# Swapping side chains on a three-helix minibinder against phosphoribosyl-ATP pyrophosphatase

Our target is phosphoribosyl-ATP pyrophosphatase from an actinomycete, an enzyme of histidine biosynthesis; the stretch we use may be just one domain of it.

Target: MTFEELYNLLEQKKLANPDESNSAMYLALGSSAIGKKVLEEAAESWMAAEFESKENTCAEIAQLLYWTALLAVSANISLEELQNEL

The binder is an 84-residue minibinder, and this is where it begins.

Starting design: HSSPAEQIRLRLLLITAIPLLSLLYPDANADNQAEIEELIDIAERLYNEDEVSEEDVKRLVARVRALARRIKAENGEPQVINPN

Structure prediction before any mutation:
Amino acid sequence: MTFEELYNLLEQKKLANPDESNSAMYLALGSSAIGKKVLEEAAESWMAAEFESKENTCAEIAQLLYWTALLAVSANISLEELQNEL
Amino acid sequence: HSSPAEQIRLRLLLITAIPLLSLLYPDANADNQAEIEELIDIAERLYNEDEVSEEDVKRLVARVRALARRIKAENGEPQVINPN
């Protein structure tokens, strides 16, 4: 799955039933719940990068990418707007 | 004997453990909460030493990471991305 494909799927979850989608549930809970997950995965990503395998580090960074994308979607940021800041 | 840059890195890793453990605490059972409390205490003591040992930080971080994974597994959080 590409980051663009992930982002588009998460945008679709803005309209999904929170009872049937974990991403939709977090979007309904809002930025405080999503932000907590971003902080957790950022800390774990760094710890894995410093002391663990490439495989563990990759898994944590993928989780961080997911949570940061979900945060951006919760803030109504489009993929194009996000990419213009890169 | 480590450089000032290495001491900053090690101290930042120690202090990072505390907010991670604090964010996990409400989601943890009683036994895991007790381990969180112990790890926070260890992180604070190591942070306050005149010189921080990389081996001590590595040991602490390994315990923090294992505990975080255990709490997530017990709460049903998948380790594989599922955008559903």

Every structure and every verdict you hear today is computed, coming from a model that scores predicted interfaces, and nothing has been measured at the bench.

Now the site. The target offers mostly helical surface, with two characters. One part is greasy: A43, W46, M47 and F51, with L6, L9, A62 and Y66 forming a second patch. Around the first patch runs a lot of negative charge, E40, E41, E44, E50, E52 and E60, broken by two lysines, K36 and K37.

The binder answers with helix 1, helix 3 and its tail. From helix 1, L12, L13, T16, L20 and L23 cover the greasy strip, while R9 pairs with E50 and D27 with K36. From helix 3, V57, K58, V61 and V64 reach F51 or M47, and R65, R69 and K72 meet the glutamates. In the tail, E77 pairs with K37, I81 sits on A62, Q63 and Y66, and P83 rests on L6. Helix 2 has no steady contact with the target.

Each candidate changes the current lead, and replaces it only if it ranks better. Pause at each heading and make your guess.

## K72R

K72R, on helix 3, is likely neutral for binding the target relative to the current lead, which stays in place. The binder's K72 forms salt bridges with the target's E41 and E44. R72 bridges E40 and E44 instead, and comes near the like-charged K37. My inference is that a positive charge is what counts here, and both side chains supply it.

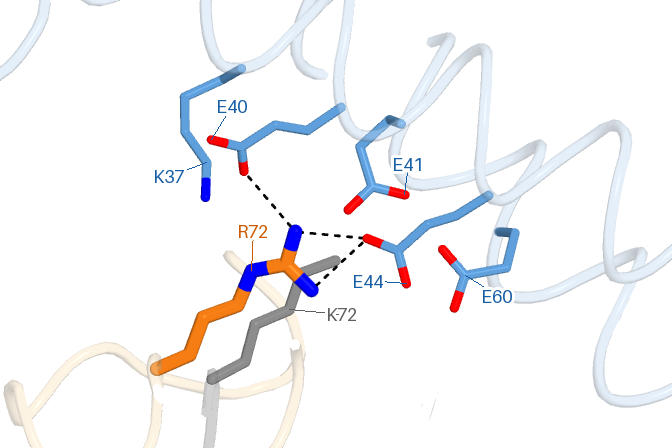
Close-up of K72R, with the old side chain gray, the new one orange and the target's residues, including K37, E40, E41 and E44, blue. Throughout, dashed lines are the polar contacts of just the one model drawn; the discussion ignores those that don't recur across predictions.

## L46I, Q79R and P83I

The verdict on the set L46I, Q79R and P83I is a predicted match with the current lead, so nothing is carried forward. Position 46, on helix 2, has no steady target contact before or after. In the tail, Q79's backbone hydrogen bond to Q63 disappears, but neighbouring V80 makes one to the same residue; R79's side chain only grazes A59 and Q63. P83 leaves L6 and gives up its backbone hydrogen bond to S23, while I83 settles on Y66. Gains and losses plausibly cancel, though the three swaps can't be separated.

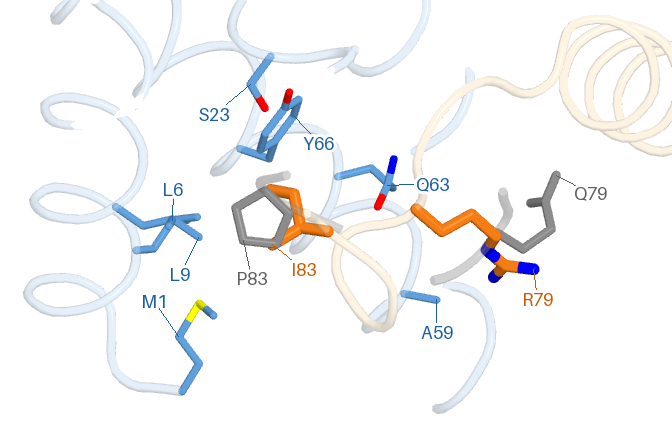
Close-up of P83I and Q79R, with target residues L6, L9, S23, Q63 and Y66 among those drawn.

## R65Y

Entry for R65Y, on helix 3: predicted binder looser than the current lead, which we keep. R65 bridges three target glutamates, E44, E52 and E60, and its long chain also lies on M47. Y65 touches E44, A48, E52, N56 and E60, with a hydrogen bond to E60. That is plenty of contact, but tyrosine is neutral, and the likely cost is the lost charge pairing.

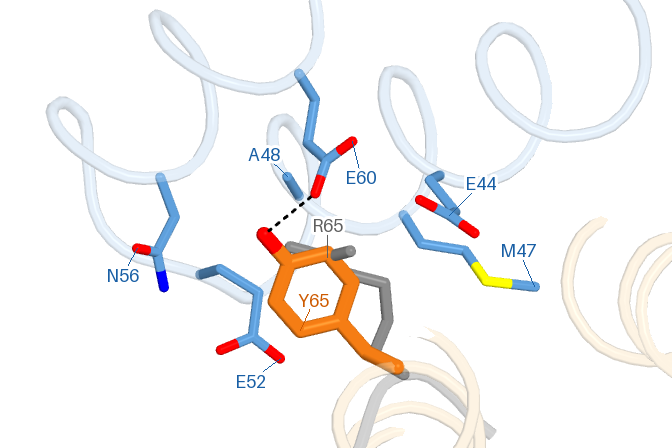
Close-up of R65Y, with target residues E44, M47, A48, E52, N56 and E60.

## V64A, R65Y and K72E

Per the model, V64A, R65Y and K72E together, all on helix 3, probably impair recognition of the target badly, and the current lead stays. Y65 makes the same contacts as when it is alone. A64 loses V64's hold on M47. E72 now pairs with K37 but sits close to E40, E41 and E44, where K72 had bridged two of them. The set ranks lower than R65Y does by itself, so the other two swaps probably add harm; negative charge facing negative charge is a natural suspect, but we can't divide the blame.

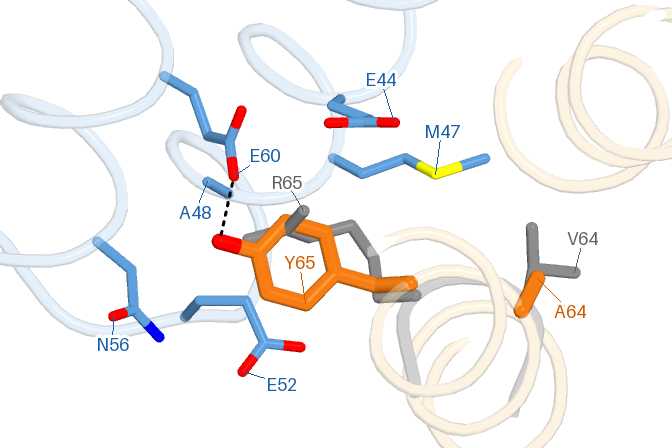
Close-up of R65Y and V64A, with target residues E44, M47, A48, E52, N56 and E60.

## L23A, E77L and N84D

For the L23A, E77L and N84D candidate, the interface with the target is predicted to bind much worse, and the current lead holds. L23, on helix 1, covers K36, L39 and E40 and makes a backbone hydrogen bond to K36; A23 has no steady contact. In the tail, E77's salt bridge with K37 gives way to a leucine that makes only slight contact. D84 trades N84's hydrogen bonds to K13 and E20 for others at S21 and N22. Losing both greasy cover and a charge pair fits the drop, but no swap is isolated.

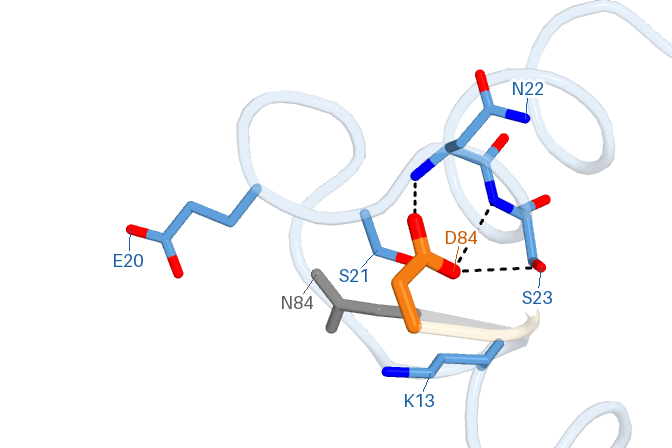
Close-up of N84D, with target residues K13, E20, S21, N22 and S23.

## L13Y

The complex between the target and the L13Y candidate is predicted to bind less tightly than the current lead, which remains. L13, on helix 1, lies against W46, E50 and F51. Y13 keeps all three and adds a hydrogen bond to E50, while nearby V57 loses F51. So the contact list looks almost richer, and doesn't really explain the result. A bulkier, more polar side chain may simply fit this greasy spot less well.

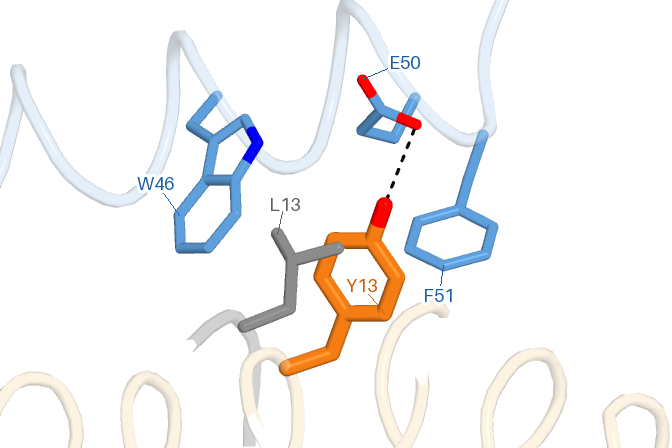
Close-up of L13Y, with target residues W46, E50 and F51.

## R65I

Back to helix 3: R65I is likely, relative to the current lead, strongly detrimental to binding the target. The lead is unchanged. I65 touches M47 and E52, and every salt bridge that R65 made to E44, E52 and E60 is gone. R69 picks up a bridge with E60, which evidently isn't enough in the model. The inference is the same as for tyrosine: a neutral side chain leaves these glutamates without a partner.

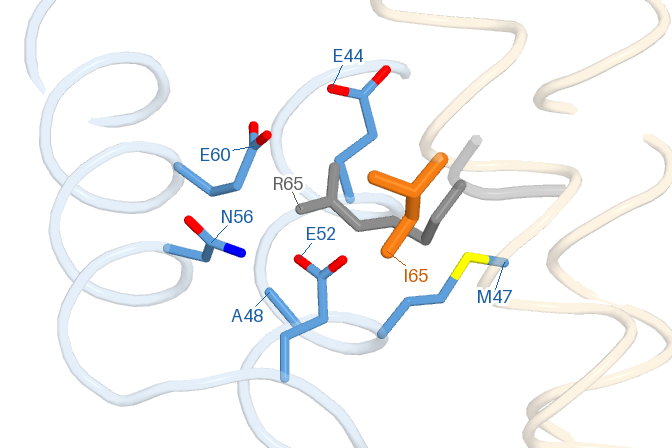
Close-up of R65I, with target residues E44, M47, A48, E52, N56 and E60.

## L20I, K58A and R69N

The verdict on the set L20I, K58A and R69N is that it is predicted to underperform the current lead, which stays. On helix 1, I20 keeps E40, A43 and M47 but loses E44. On helix 3, A58 still reaches F51, while N69 has only marginal contact with E44 and E60 where R69 had a salt bridge with E52. The tail gains contacts at N22, Q63 and Y66, yet the ranking falls. The lost charge pair is a plausible contributor, not a proven one.

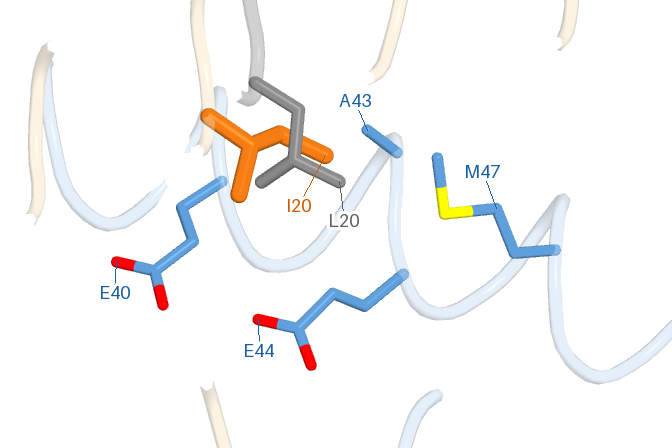
Close-up of L20I, with target residues E40, A43, E44 and M47.

## L13F, A17V and E77R

Entry for L13F, A17V and E77R: predicted binder looser than the current lead, so none of the three is kept. F13 holds on to W46, E50 and F51 and adds M47. V17, also on helix 1, grazes M47 just as A17 does. The clearest loss is in the tail, where R77 has no steady contact and E77's bridge to K37 is gone. A positive charge can't pair with a lysine, which may account for part of the fall.

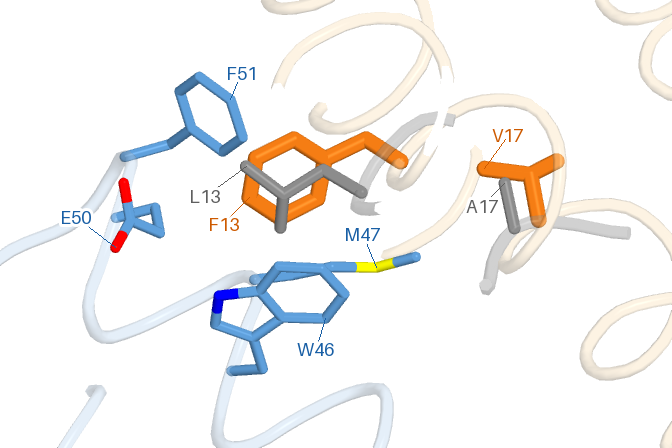
Close-up of L13F and A17V, with target residues W46, M47, E50 and F51.

## L24V, V61S and R65H

Per the model, L24V, V61S and R65H together probably impair recognition of the target severely. The lead stands. The model no longer settles on a trustworthy placement, so there are no new contacts to read. What we know is what is at risk: V61's greasy contact with M47 and F51, and R65's bridges to the glutamates. L24 only brushes E40. Serine is a poor match for a greasy surface, which may matter here, but the set stays unresolved.

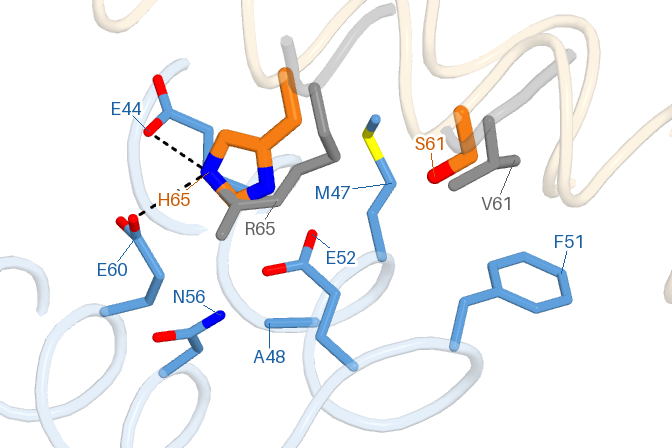
Close-up of R65H and V61S, with target residues including E44, M47, F51, E52 and E60.

## A17F

For the A17F candidate, the interface with the target is predicted to bind worse, and the current lead stays. A17, on helix 1, only grazes M47, whereas F17 sits firmly on it. Meanwhile L20 and R65 lose their packing against E44, and L23 loses E40. The likely reading is that a large ring disturbs its neighbours, costing more than its own contact returns.

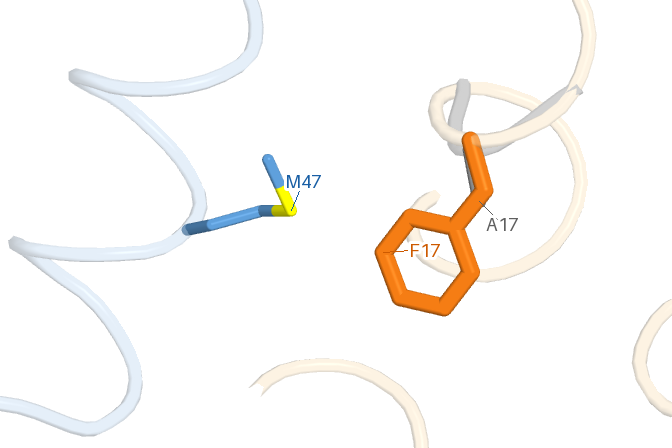
Close-up of A17F, with target residue M47.

## I81L

The complex between the target and the I81L candidate is predicted to bind about as tightly as the current lead, so we carry nothing forward. I81, in the tail, covers A62, Q63 and Y66, and L81 holds none of them steadily. Elsewhere in the tail, G76 gains a backbone hydrogen bond to N22, and P78 moves onto Y26. These new contacts may offset the loss.

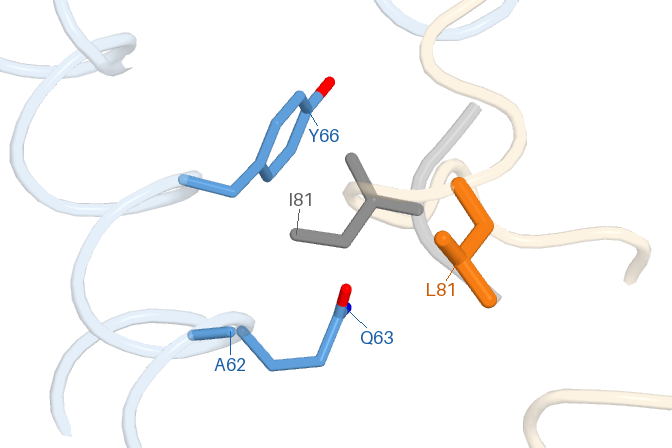
Close-up of I81L, with target residues A62, Q63 and Y66.

## A17F, L23E and R65N

A17F, L23E and R65N together are likely, relative to the current lead, highly detrimental to binding the target. We keep the lead. No dependable pose comes out, so the new side chains can't be interpreted. A17F is already predicted to be harmful alone, and this set ranks lower still. L23E would put a negative charge where leucine covers L39 and E40, and R65N removes a positive one; either could contribute.

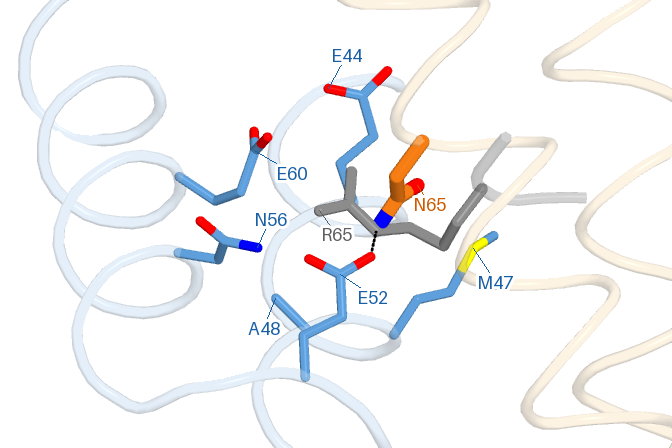
Close-up of R65N, with target residues E44, M47, A48, E52, N56 and E60.

## L20H, V57F and R65N

The verdict on the set L20H, V57F and R65N is that it is predicted to fall far short of the current lead, which stays. Again the predicted arrangement is too uncertain to read. In the lead, L20 covers A43 and M47, V57 touches F51, and R65 bridges the glutamates. Asparagine has no charge to offer them, which may be part of the problem, but the swaps come as a package.

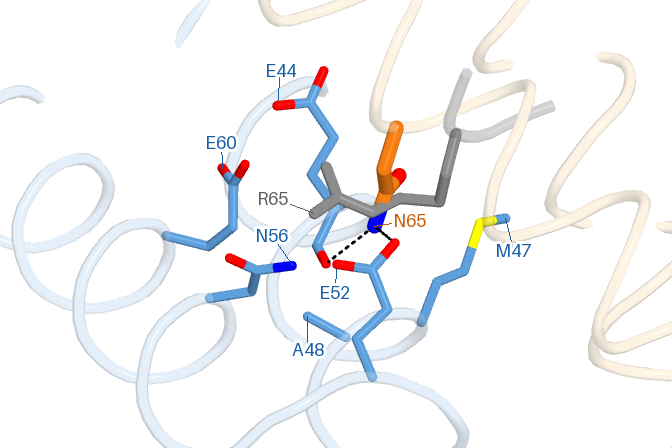
Close-up of R65N, with target residues E44, M47, A48, E52, N56 and E60.

## L13K

Entry for L13K, on helix 1: predicted binder much looser than the current lead, which is kept. K13 still touches W46, E50 and F51, just as L13 does, and the tail even gains contacts at N22 and Y26. The contact list alone doesn't explain the fall. The probable reason is that a charged side chain is poorly suited to a spot beside two aromatic residues, even with E50 nearby.

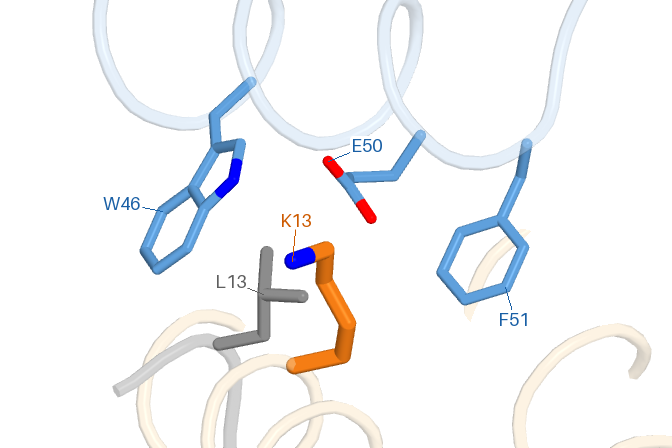
Close-up of L13K, with target residues W46, E50 and F51.

## E37I, E77D and I81T

Per the model, E37I, E77D and I81T together probably enhance recognition of the target, and all three swaps enter the current lead. I37, on helix 2, has no steady contact, like E37 before it. D77 keeps the salt bridge with K37. T81 lets go of A62, Q63 and Y66, but P78 now covers Y26 and Y66, and G76 makes a backbone hydrogen bond to N22. Some of these gains also appear with I81L, which ranks level, so they don't fully explain the improvement, and no single swap earns the credit.

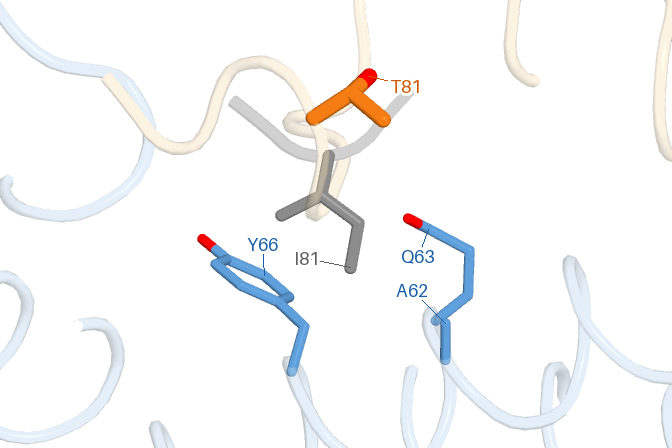
Close-up of I81T, with target residues A62, Q63 and Y66.

## P83L

For the P83L candidate, built on that new lead, the interface with the target is predicted to bind better, and the swap is carried forward. P83 now sits on L9 and Y66, with a backbone hydrogen bond to S23. L83 keeps the two greasy contacts and drops that hydrogen bond; N84 also loses its links to K13 and N22. In return, V80 reaches L6. Leucine is larger and more flexible than proline, and the likely benefit is a better greasy fit, worth more in the model than the lost hydrogen bonds.

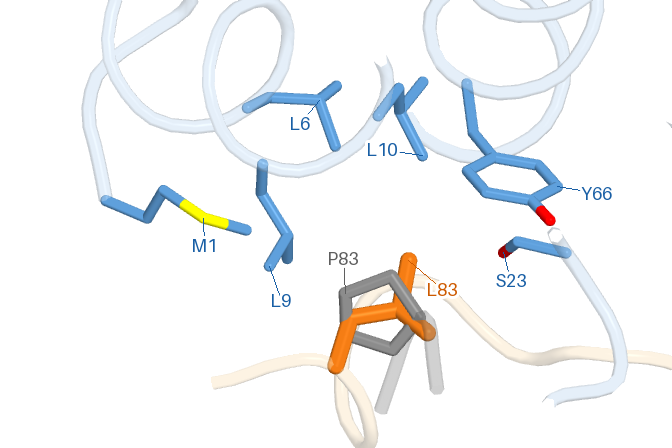
Close-up of P83L, with target residues L6, L9, L10, S23 and Y66 among those drawn.

## The overall best

The P83L candidate is our overall best, predicted to bind better than the starting design. It carries four swaps: E37I, E77D, I81T and P83L.

Final design: HSSPAEQIRLRLLLITAIPLLSLLYPDANADNQAEIIELIDIAERLYNEDEVSEEDVKRLVARVRALARRIKAENGDPQVTNLN

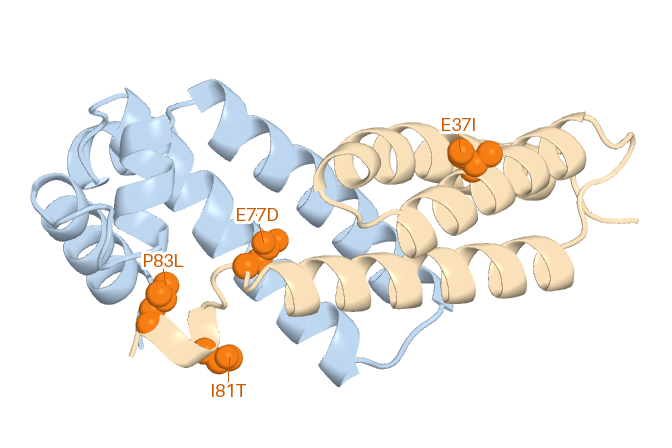
The whole final complex, target pale blue and binder pale orange, with the side chains that differ from the start, at positions 37, 77, 81 and 83, as orange spheres.

## What this target wants from a binder

The predictions favor a greasy core with charges placed around it. On helix 1, keep leucine at 13, against W46 and F51: tyrosine and lysine each rank lower alone, and phenylalanine does so in company. Leucines at 20 and 23 also look worth keeping, though their replacements were only tried in sets. Position 17 favors something small, since phenylalanine is predicted to hurt.

On helix 3, R65 is the clearest anchor. It faces E44, E52 and E60, and tyrosine or isoleucine alone costs binding in the model; histidine and asparagine appear only in sets that fail badly. Position 72 accepts lysine or arginine, and glutamate there is a risk among so many target glutamates. Keeping R69 opposite E52 is sensible, on weaker evidence. V57, V61 and V64 supply greasy contact with M47 and F51, and the sets that alter them all fall.

In the tail, an acid at 77 suits K37: aspartate sits in a winning set, while leucine and arginine sit in losing ones. Position 81 is forgiving. Position 83 favors leucine over proline, facing L9 and Y66.

What should you avoid? Neutral side chains facing the glutamates, charge inside the greasy strip, and bulk where the helices already fit. And don't simply count contacts: L13Y and L13K keep theirs and are still predicted to bind worse.